Engineer: The target is an archaeal DUF424 domain-containing protein, possibly just one domain of it: MWSEVTYKGQVRLADMYYSRSIQYQGSLMINICDAELIGSRIREGNLEVEISKDYFHERIGEEDAIALLRSCSIANLVGKRIVAKALEMRLASPHSVRYINGVPFLMLFKFVHTY

The starting design is a 94-residue minibinder: DENALFKFFAPFETKEVIKIQLLNIEDVFEEFLKELKEKDEEDKEDKEKKKKYLAAMKIIQKILKKIKKKYKDDEEIQELVDEALELYDEIVKQ

Predicted structure:
């Protein structure tokens, strides 16, 4: 129980995400964000985006996030980690990524992306 | 539940984010329409691909109609929504 104060604060948020899923007529639609972004406001100029639990409801681990990415038809992804994962899985082109104040946003449509 | 669908695609509630999402939807619909026109209609795999994703595209159409009603006074949003809806109609006709 001692010594956690001296350990580099390697928070396991790197394995965690928040998601919201809707199953509709055989199609899976998801929102996923990196867990550390929940509750933050991302601003660039006049643009402001709140990463709220209204859109990213359930806390999930990396295995569940990968399973959702494999099975989804449509996704909204926010954050460096989940967007990098989607690109590593070749689910979208890097050209499709939009950055807002350094935070990547990716809208994923699997019915047109074959990589 | 219509409100839940709207929050899925326009989760960030600013006109600028909505315009970005509309442009992404248009690009995706244009790409899919191009693929359908290049495919052999008799190809079983191509027919199954179209059927598999039509339900998701119909959800997008419902969201487009909601955006159109919500932002009826924004000419740029109206033009973007109308373009995406026209592409959807062409996709369904293929």
């Amino acid at each position: 129980m001692w010594s956690e104060v001296t350990y580099k604060g390697q928070v396991r948020l790197a394995d965690m995400y928040y998601s919201r899923s809707i199953q509709y007529q055989g199609s899976l639609m998801i929102n996923i964000c990196d867990a550390e972004l929940i509750g933050s406001r991302i601003r660039e100029g006049n643009l402001e985006v709140e990463i709220s639990k209204d859109y990213f409801h359930e806390r999930i681990g990396e295995e569940d996030a990968i399973a959702l990415l494999r099975s989804c038809s449509i996704a909204n992804l926010v954050g460096k980690r989940i967007v990098a994962k989607a690109l590593e899985m070749r689910l979208a082109s890097p050209h499709s990524v939009r950055y807002i104040n350094g935070v990547p946003f990716l809208m994923l449509f699997k019915f047109v992306h074959t990589y | 539940d219509e409100n839940a669908l709207f929050k899925f695609f326009a989760p960030f509630e600013t006109k600028e984010v909505i315009k970005i999402q509309l442009l992404n939807i248009e690009d995706v619909f244009e790409e899919f329409l191009k693929e359908l026109k290049e495919k052999d209609e008799e190809d079983k795999e191509d027919k199954e691909k179209k059927k598999k994703y039509l339900a998701a595209m119909k959800i997008i159409q419902k969201i487009l109609k909601k955006i159109k009603k919500k932002y009826k006074d924004d000419e740029e949003i109206q033009e973007l929504v109308d373009e995406a809806l026209e592409l959807y109609d062409e996709i369904v006709k293929q």

How does it sit?

Analyst: Its helices lie against the target's strands and loops. In helix 1, binder F8 and F9 cover a patch around target M29 and I74. In the following loop, binder F12 meets target V49, I51, F56 and F105. From helices 2 and 3, binder V28, Y53, M57 and I60 gather around target F109 and F111. All structures and outcomes here are computed rather than measured, so every binding effect is a prediction.

Engineer: Does F9M raise, lower or preserve binding?

Analyst: It is predicted to preserve it. The helix 1 ring touches target M29, I74 and M107, while methionine finds no lasting partner. Binder F8 picks up target M107, which may compensate. The starting design remains the running best.

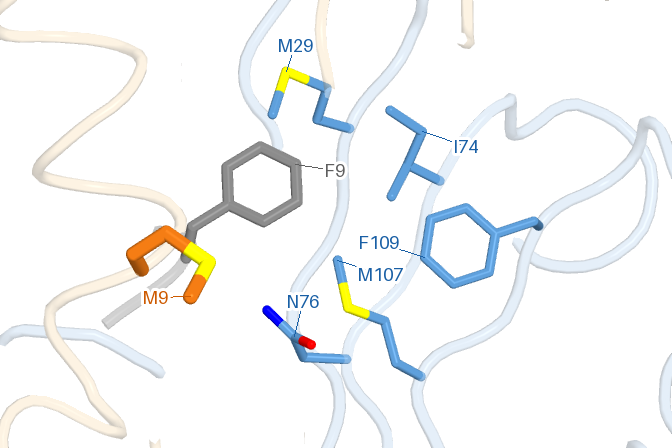
F9M near target M29, I74 and M107, with the old side chain gray, the new one orange and target residues blue. The close-ups each come from a single predicted structure, whose polar contacts are dashed; a bond that most other predictions lack is treated as absent in the text.

Engineer: What is your verdict on K62V: a help, a hindrance or neither?

Analyst: Neither, in the models. This helix 3 lysine hydrogen-bonds to target Y24. Valine cannot, and loses contact, so the bond seems to contribute little. The lysine stays.

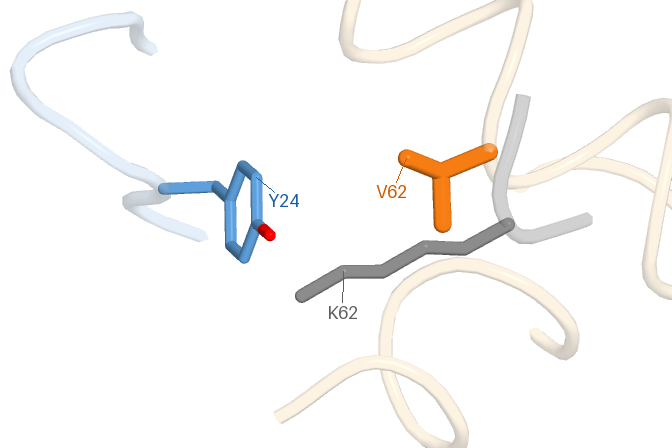
K62V beside target Y24.

Engineer: Should I expect K62S to boost binding?

Analyst: No, expect no change. Serine is polar but probably too short to reach target Y24. The bond again disappears without a penalty, and the running best stands.

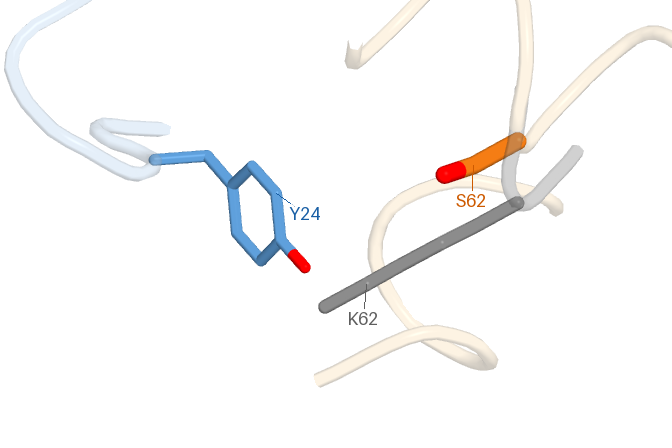
K62S beside target Y24.

Engineer: Would E31D/A55Q be preferred over the running best?

Analyst: No, they are predicted to bind about equally. In helix 2, the shorter aspartate only grazes target V112, which glutamate rests against. In helix 3, glutamine loses alanine's faint contact with target Q25 and S27. Neither mutation is kept.

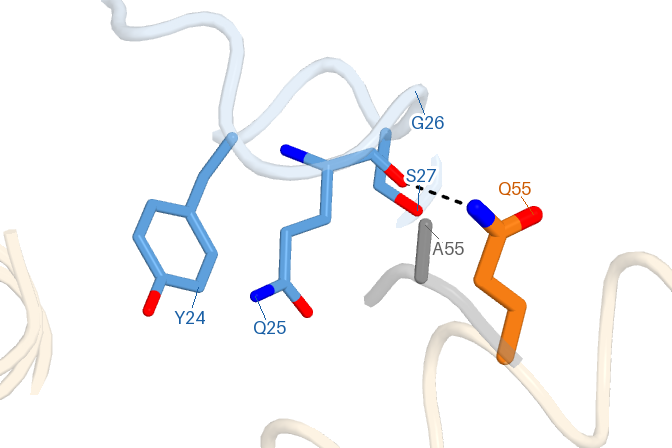
A55Q near target Y24, Q25 and S27.

Engineer: Which way does F9H/I60L move binding?

Analyst: The prediction stays level. Histidine gives up the phenylalanine's hydrophobic contacts, while leucine in helix 3 meets target I74 and F109 just as isoleucine does. That patch appears to accept a similarly sized aliphatic residue. The pair is set aside.

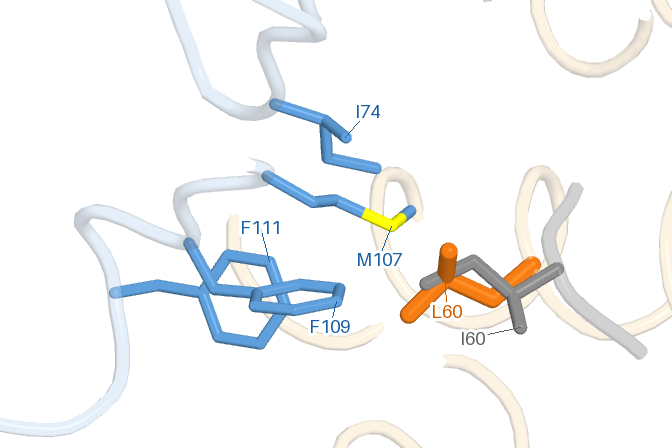
I60L among target I74, M107, F109 and F111.

Engineer: Is K7R/I67T a help, a hindrance or neither?

Analyst: Neither, as modelled. Arginine in helix 1 keeps lysine's contact with target Y55 but puts its positive charge near target R20. Binder position 67, in helix 3, has no lasting target contact either way. Nothing carries forward.

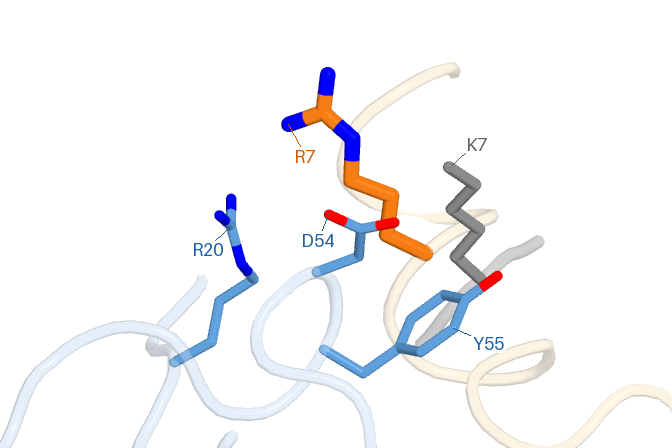
K7R near target R20, D54 and Y55.

Engineer: Should I expect a boost from A55M?

Analyst: No, expect much the same binding. Alanine brushes target Q25 and S27, and methionine brushes only Q25. This polar edge seems to offer a longer hydrophobic chain little to grip, and alanine stays.

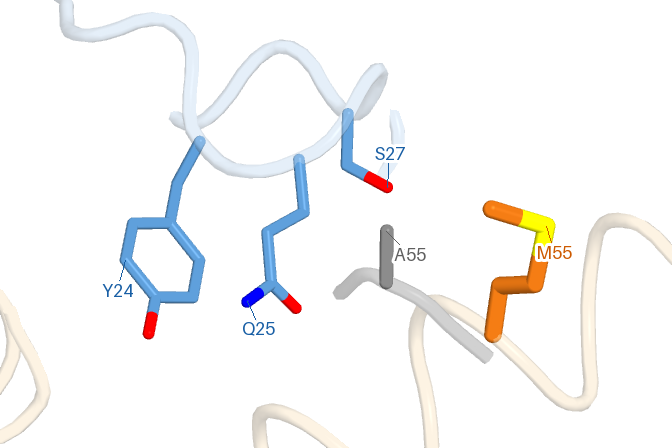
A55M near target Y24, Q25 and S27.

Engineer: Would F8Y beat the running best?

Analyst: No, the models favor neither. Phenylalanine lies against target I22, M29, I30, N31 and I74. Tyrosine keeps I22 but turns toward target R20 and hydrogen-bonds to it, and its backbone bond moves from target N76 to N31. The polar gain may offset the lost packing. It is not adopted.

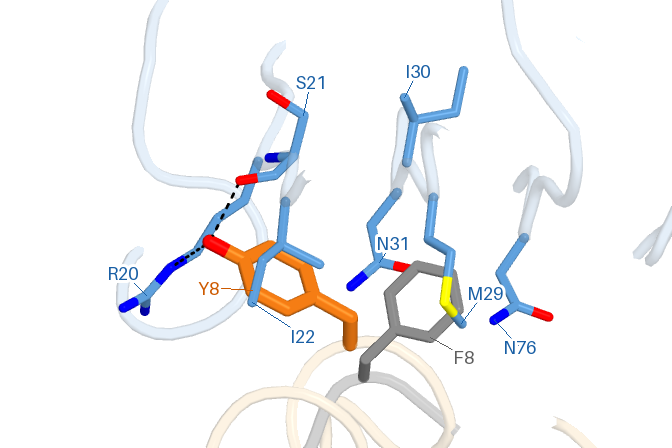
F8Y among target R20, I22, M29, N31 and N76.

Engineer: Does F9Y raise, lower or preserve binding?

Analyst: It should preserve it, by the prediction. Like methionine and histidine, tyrosine fails to hold target M29, I74 and M107, suggesting that those contacts are dispensable for this side chain. We still have the starting design.

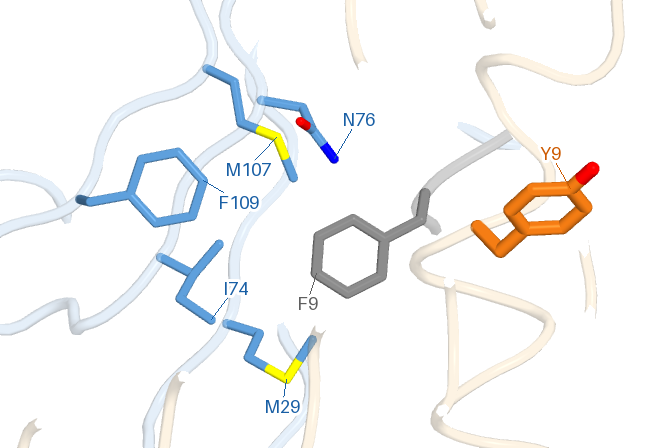
F9Y near target M29, I74 and M107.

Engineer: And your verdict on I25V?

Analyst: A predicted help. In helix 2, isoleucine only skims target F109, whereas valine settles against target M107. Binder P11 and T14 also gain contacts with target F56 and V49, although binder F9 leaves target M29 and I74. Removing one carbon may let the binder seat differently. This becomes the running best.

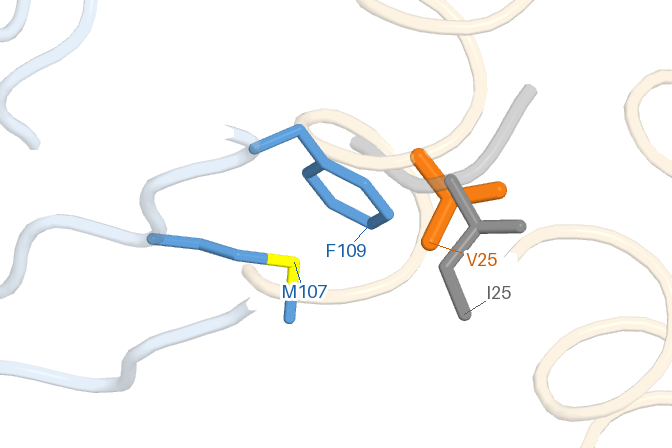
I25V beside target M107 and F109.

Engineer: Should I expect E31V to improve binding?

Analyst: No, expect a decline. Both residues touch target V112, so the local contacts don't explain it. Farther off, binder F8 shifts from target I74 and N76 toward R20, S21 and I22. Valine's poorer fit to a helix might disturb the pose. Glutamate stays.

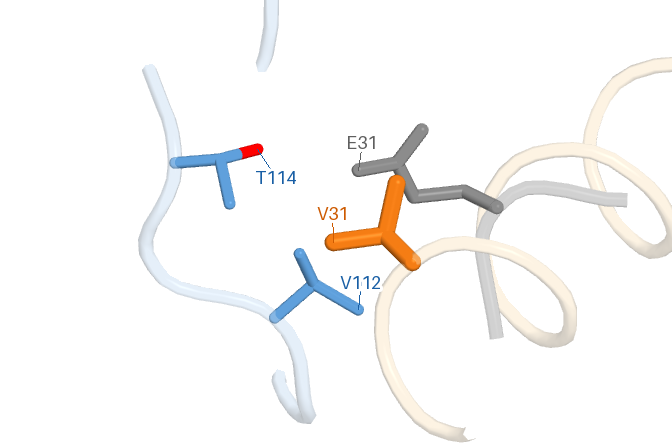
E31V near target V112 and T114.

Engineer: Would F8Q/E16D be preferred over the running best?

Analyst: Yes, it is predicted to bind better. Glutamine loses the ring's contacts with target I30, I74 and A75, but hydrogen-bonds to the backbone of target R20 and M29, while its own backbone bonds to target N31 and N76. An amide can both donate and accept hydrogen bonds, which suits exposed strand backbone. In helix 2, E16 lies close to the like-charged target E44; aspartate leaves that neighbor and meets target L47. Either mutation could be responsible, and both carry forward.

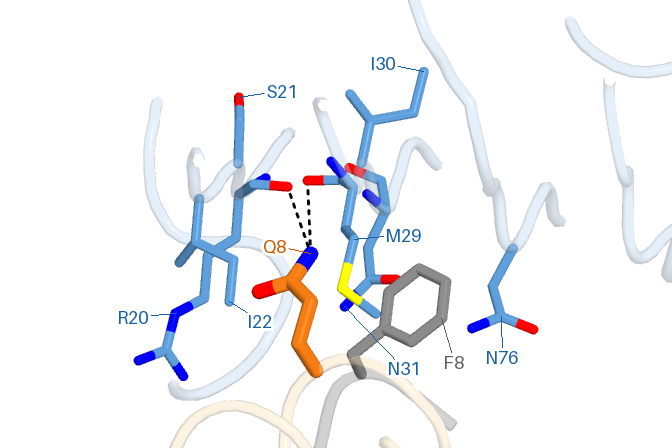
F8Q among target R20, I22, M29, N31 and N76.

Engineer: What does D1S/V28A do to binding?

Analyst: It raises predicted binding by a large margin. Position 1, at the binder's tip, has no lasting target contact before or after. In helix 2, alanine retains target F109 and F111 but releases V112. Binder E35 gains a hydrogen bond to the backbone of target H113, and binder K62 one to target Q25. A small, helix-favoring residue may fit the rings better, though the two mutations aren't separated. This is the new running best.

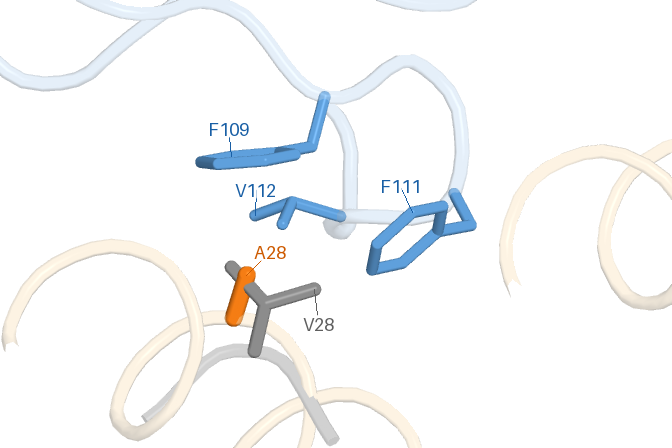
V28A against target F109, F111 and V112.

Engineer: Is N24Q/I60F a help, a hindrance or neither?

Analyst: A large hindrance in the models. In helix 2, glutamine keeps target F109 but trades M107 for a hydrogen bond to the backbone of target S96. Phenylalanine at binder position 60 keeps target I74, F109 and F111 and adds M107. Its bulk may crowd a patch that accepted leucine, but glutamine could equally be responsible. Both are dropped.

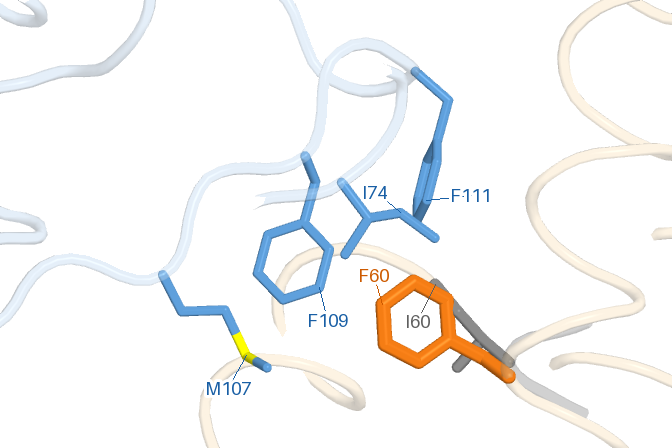
I60F among target I74, M107, F109 and F111.

Engineer: Should I expect Y53F/K62Q to boost binding?

Analyst: No, a decline is predicted. In helix 3, phenylalanine keeps tyrosine's contacts with target K110 and F111, and glutamine hydrogen-bonds to target Y24 as well as Q25. Elsewhere, bonds from binder Q8 to target N31 and binder E35 to target H113 vanish. Position 62 tolerated earlier changes, so the missing tyrosine hydroxyl is a suspect, but an unproven one. The running best holds.

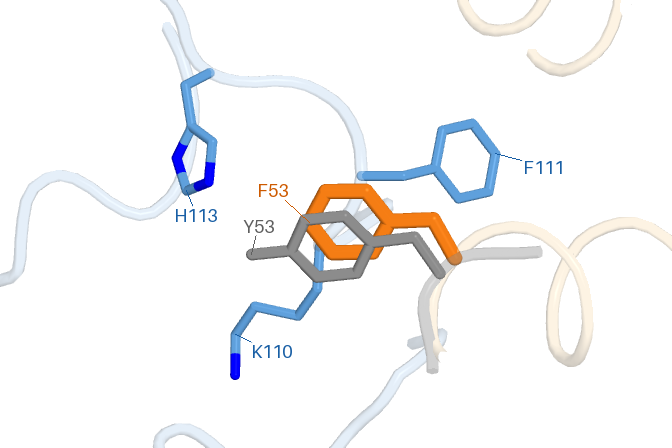
Y53F near target K110, F111 and H113.

Engineer: Would I63L be preferred?

Analyst: No, the running best is predicted to bind far better. Both side chains only graze target M29 from helix 3, which explains little, and the bond from binder E35 to target H113 is lost. Leucine's different branching might upset the binder's own packing. Isoleucine stays.

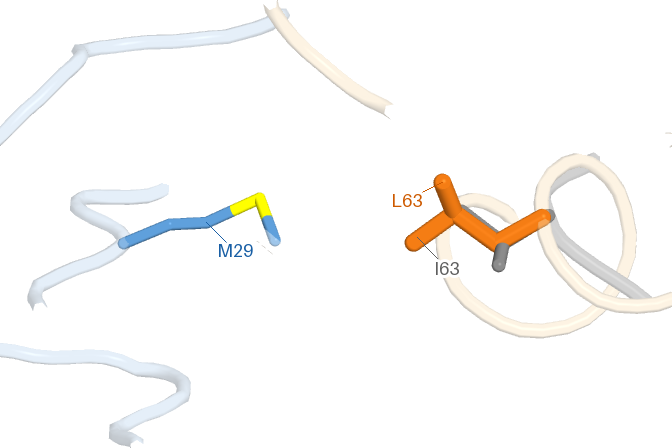
I63L beside target M29.

Engineer: Does E2A/T14S raise, lower or preserve binding?

Analyst: It raises it, as computed. Position 2 in helix 1 has no lasting target contact, and serine in the loop skims target L47 and E48 as threonine does, so direct contacts don't account for the gain. Binder F12 adds target N76, and binder K62 switches from target Q25 to Y24. The bond from binder E35 to target H113 goes here too, so its loss alone is unlikely to explain the earlier declines. Both mutations join the running best.

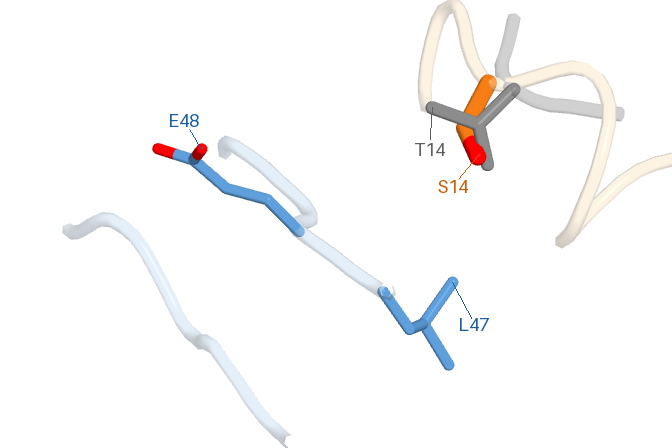
T14S near target L47 and E48.

Engineer: What is your verdict on K62V in this background?

Analyst: Neither help nor hindrance is predicted. Valine again gives up the hydrogen bond to target Y24, while binder Y53 gains one to target H113. Lysine is retained.

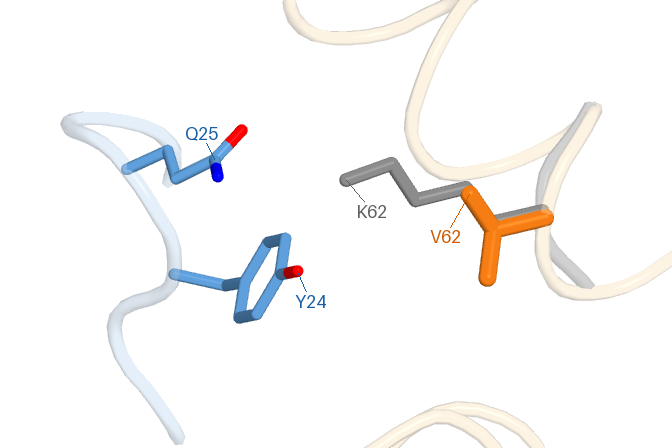
K62V near target Y24 and Q25.

Engineer: Which design comes out best overall?

Analyst: The one carrying D1S/E2A/F8Q/T14S/E16D/I25V/V28A. It is predicted to bind far better than the start, with a confidently modelled interface: SANALFKQFAPFESKDVIKIQLLNVEDAFEEFLKELKEKDEEDKEDKEKKKKYLAAMKIIQKILKKIKKKYKDDEEIQELVDEALELYDEIVKQ

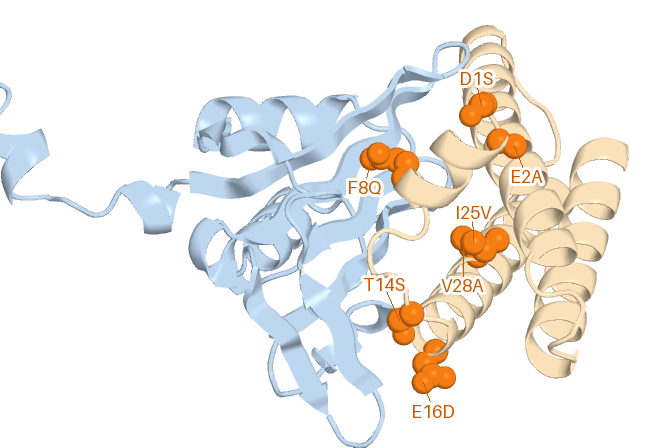
The final complex, with the target pale blue, the binder pale orange and side chains that differ from the start as orange spheres.

Engineer: So what does this target want from a binder?

Analyst: The predictions favor hydrophobic cover in two areas. Binder P11 and F12 supply a proline and an aromatic ring for the region around target V49, I51, Y55, F56 and F105, though neither was varied. Binder V25, A28, F29, F32, Y53, M57 and I60 surround target F109 and F111. There, the favored designs have compact side chains at binder positions 25 and 28, tyrosine at 53 and a medium aliphatic residue at 60.

They also favor glutamine at binder position 8, bonding to the target's backbone at R20 and M29, together with aspartate at 16, clear of target E44. Binder positions 9, 55 and 62 tolerate several substitutions with no predicted gain.

The models argue against valine at binder position 31, leucine at 63, and the pairs N24Q/I60F and Y53F/K62Q. Both pairs add contacts yet are predicted to bind worse, so extra bulk or another hydrogen bond is not reason enough to keep a mutation.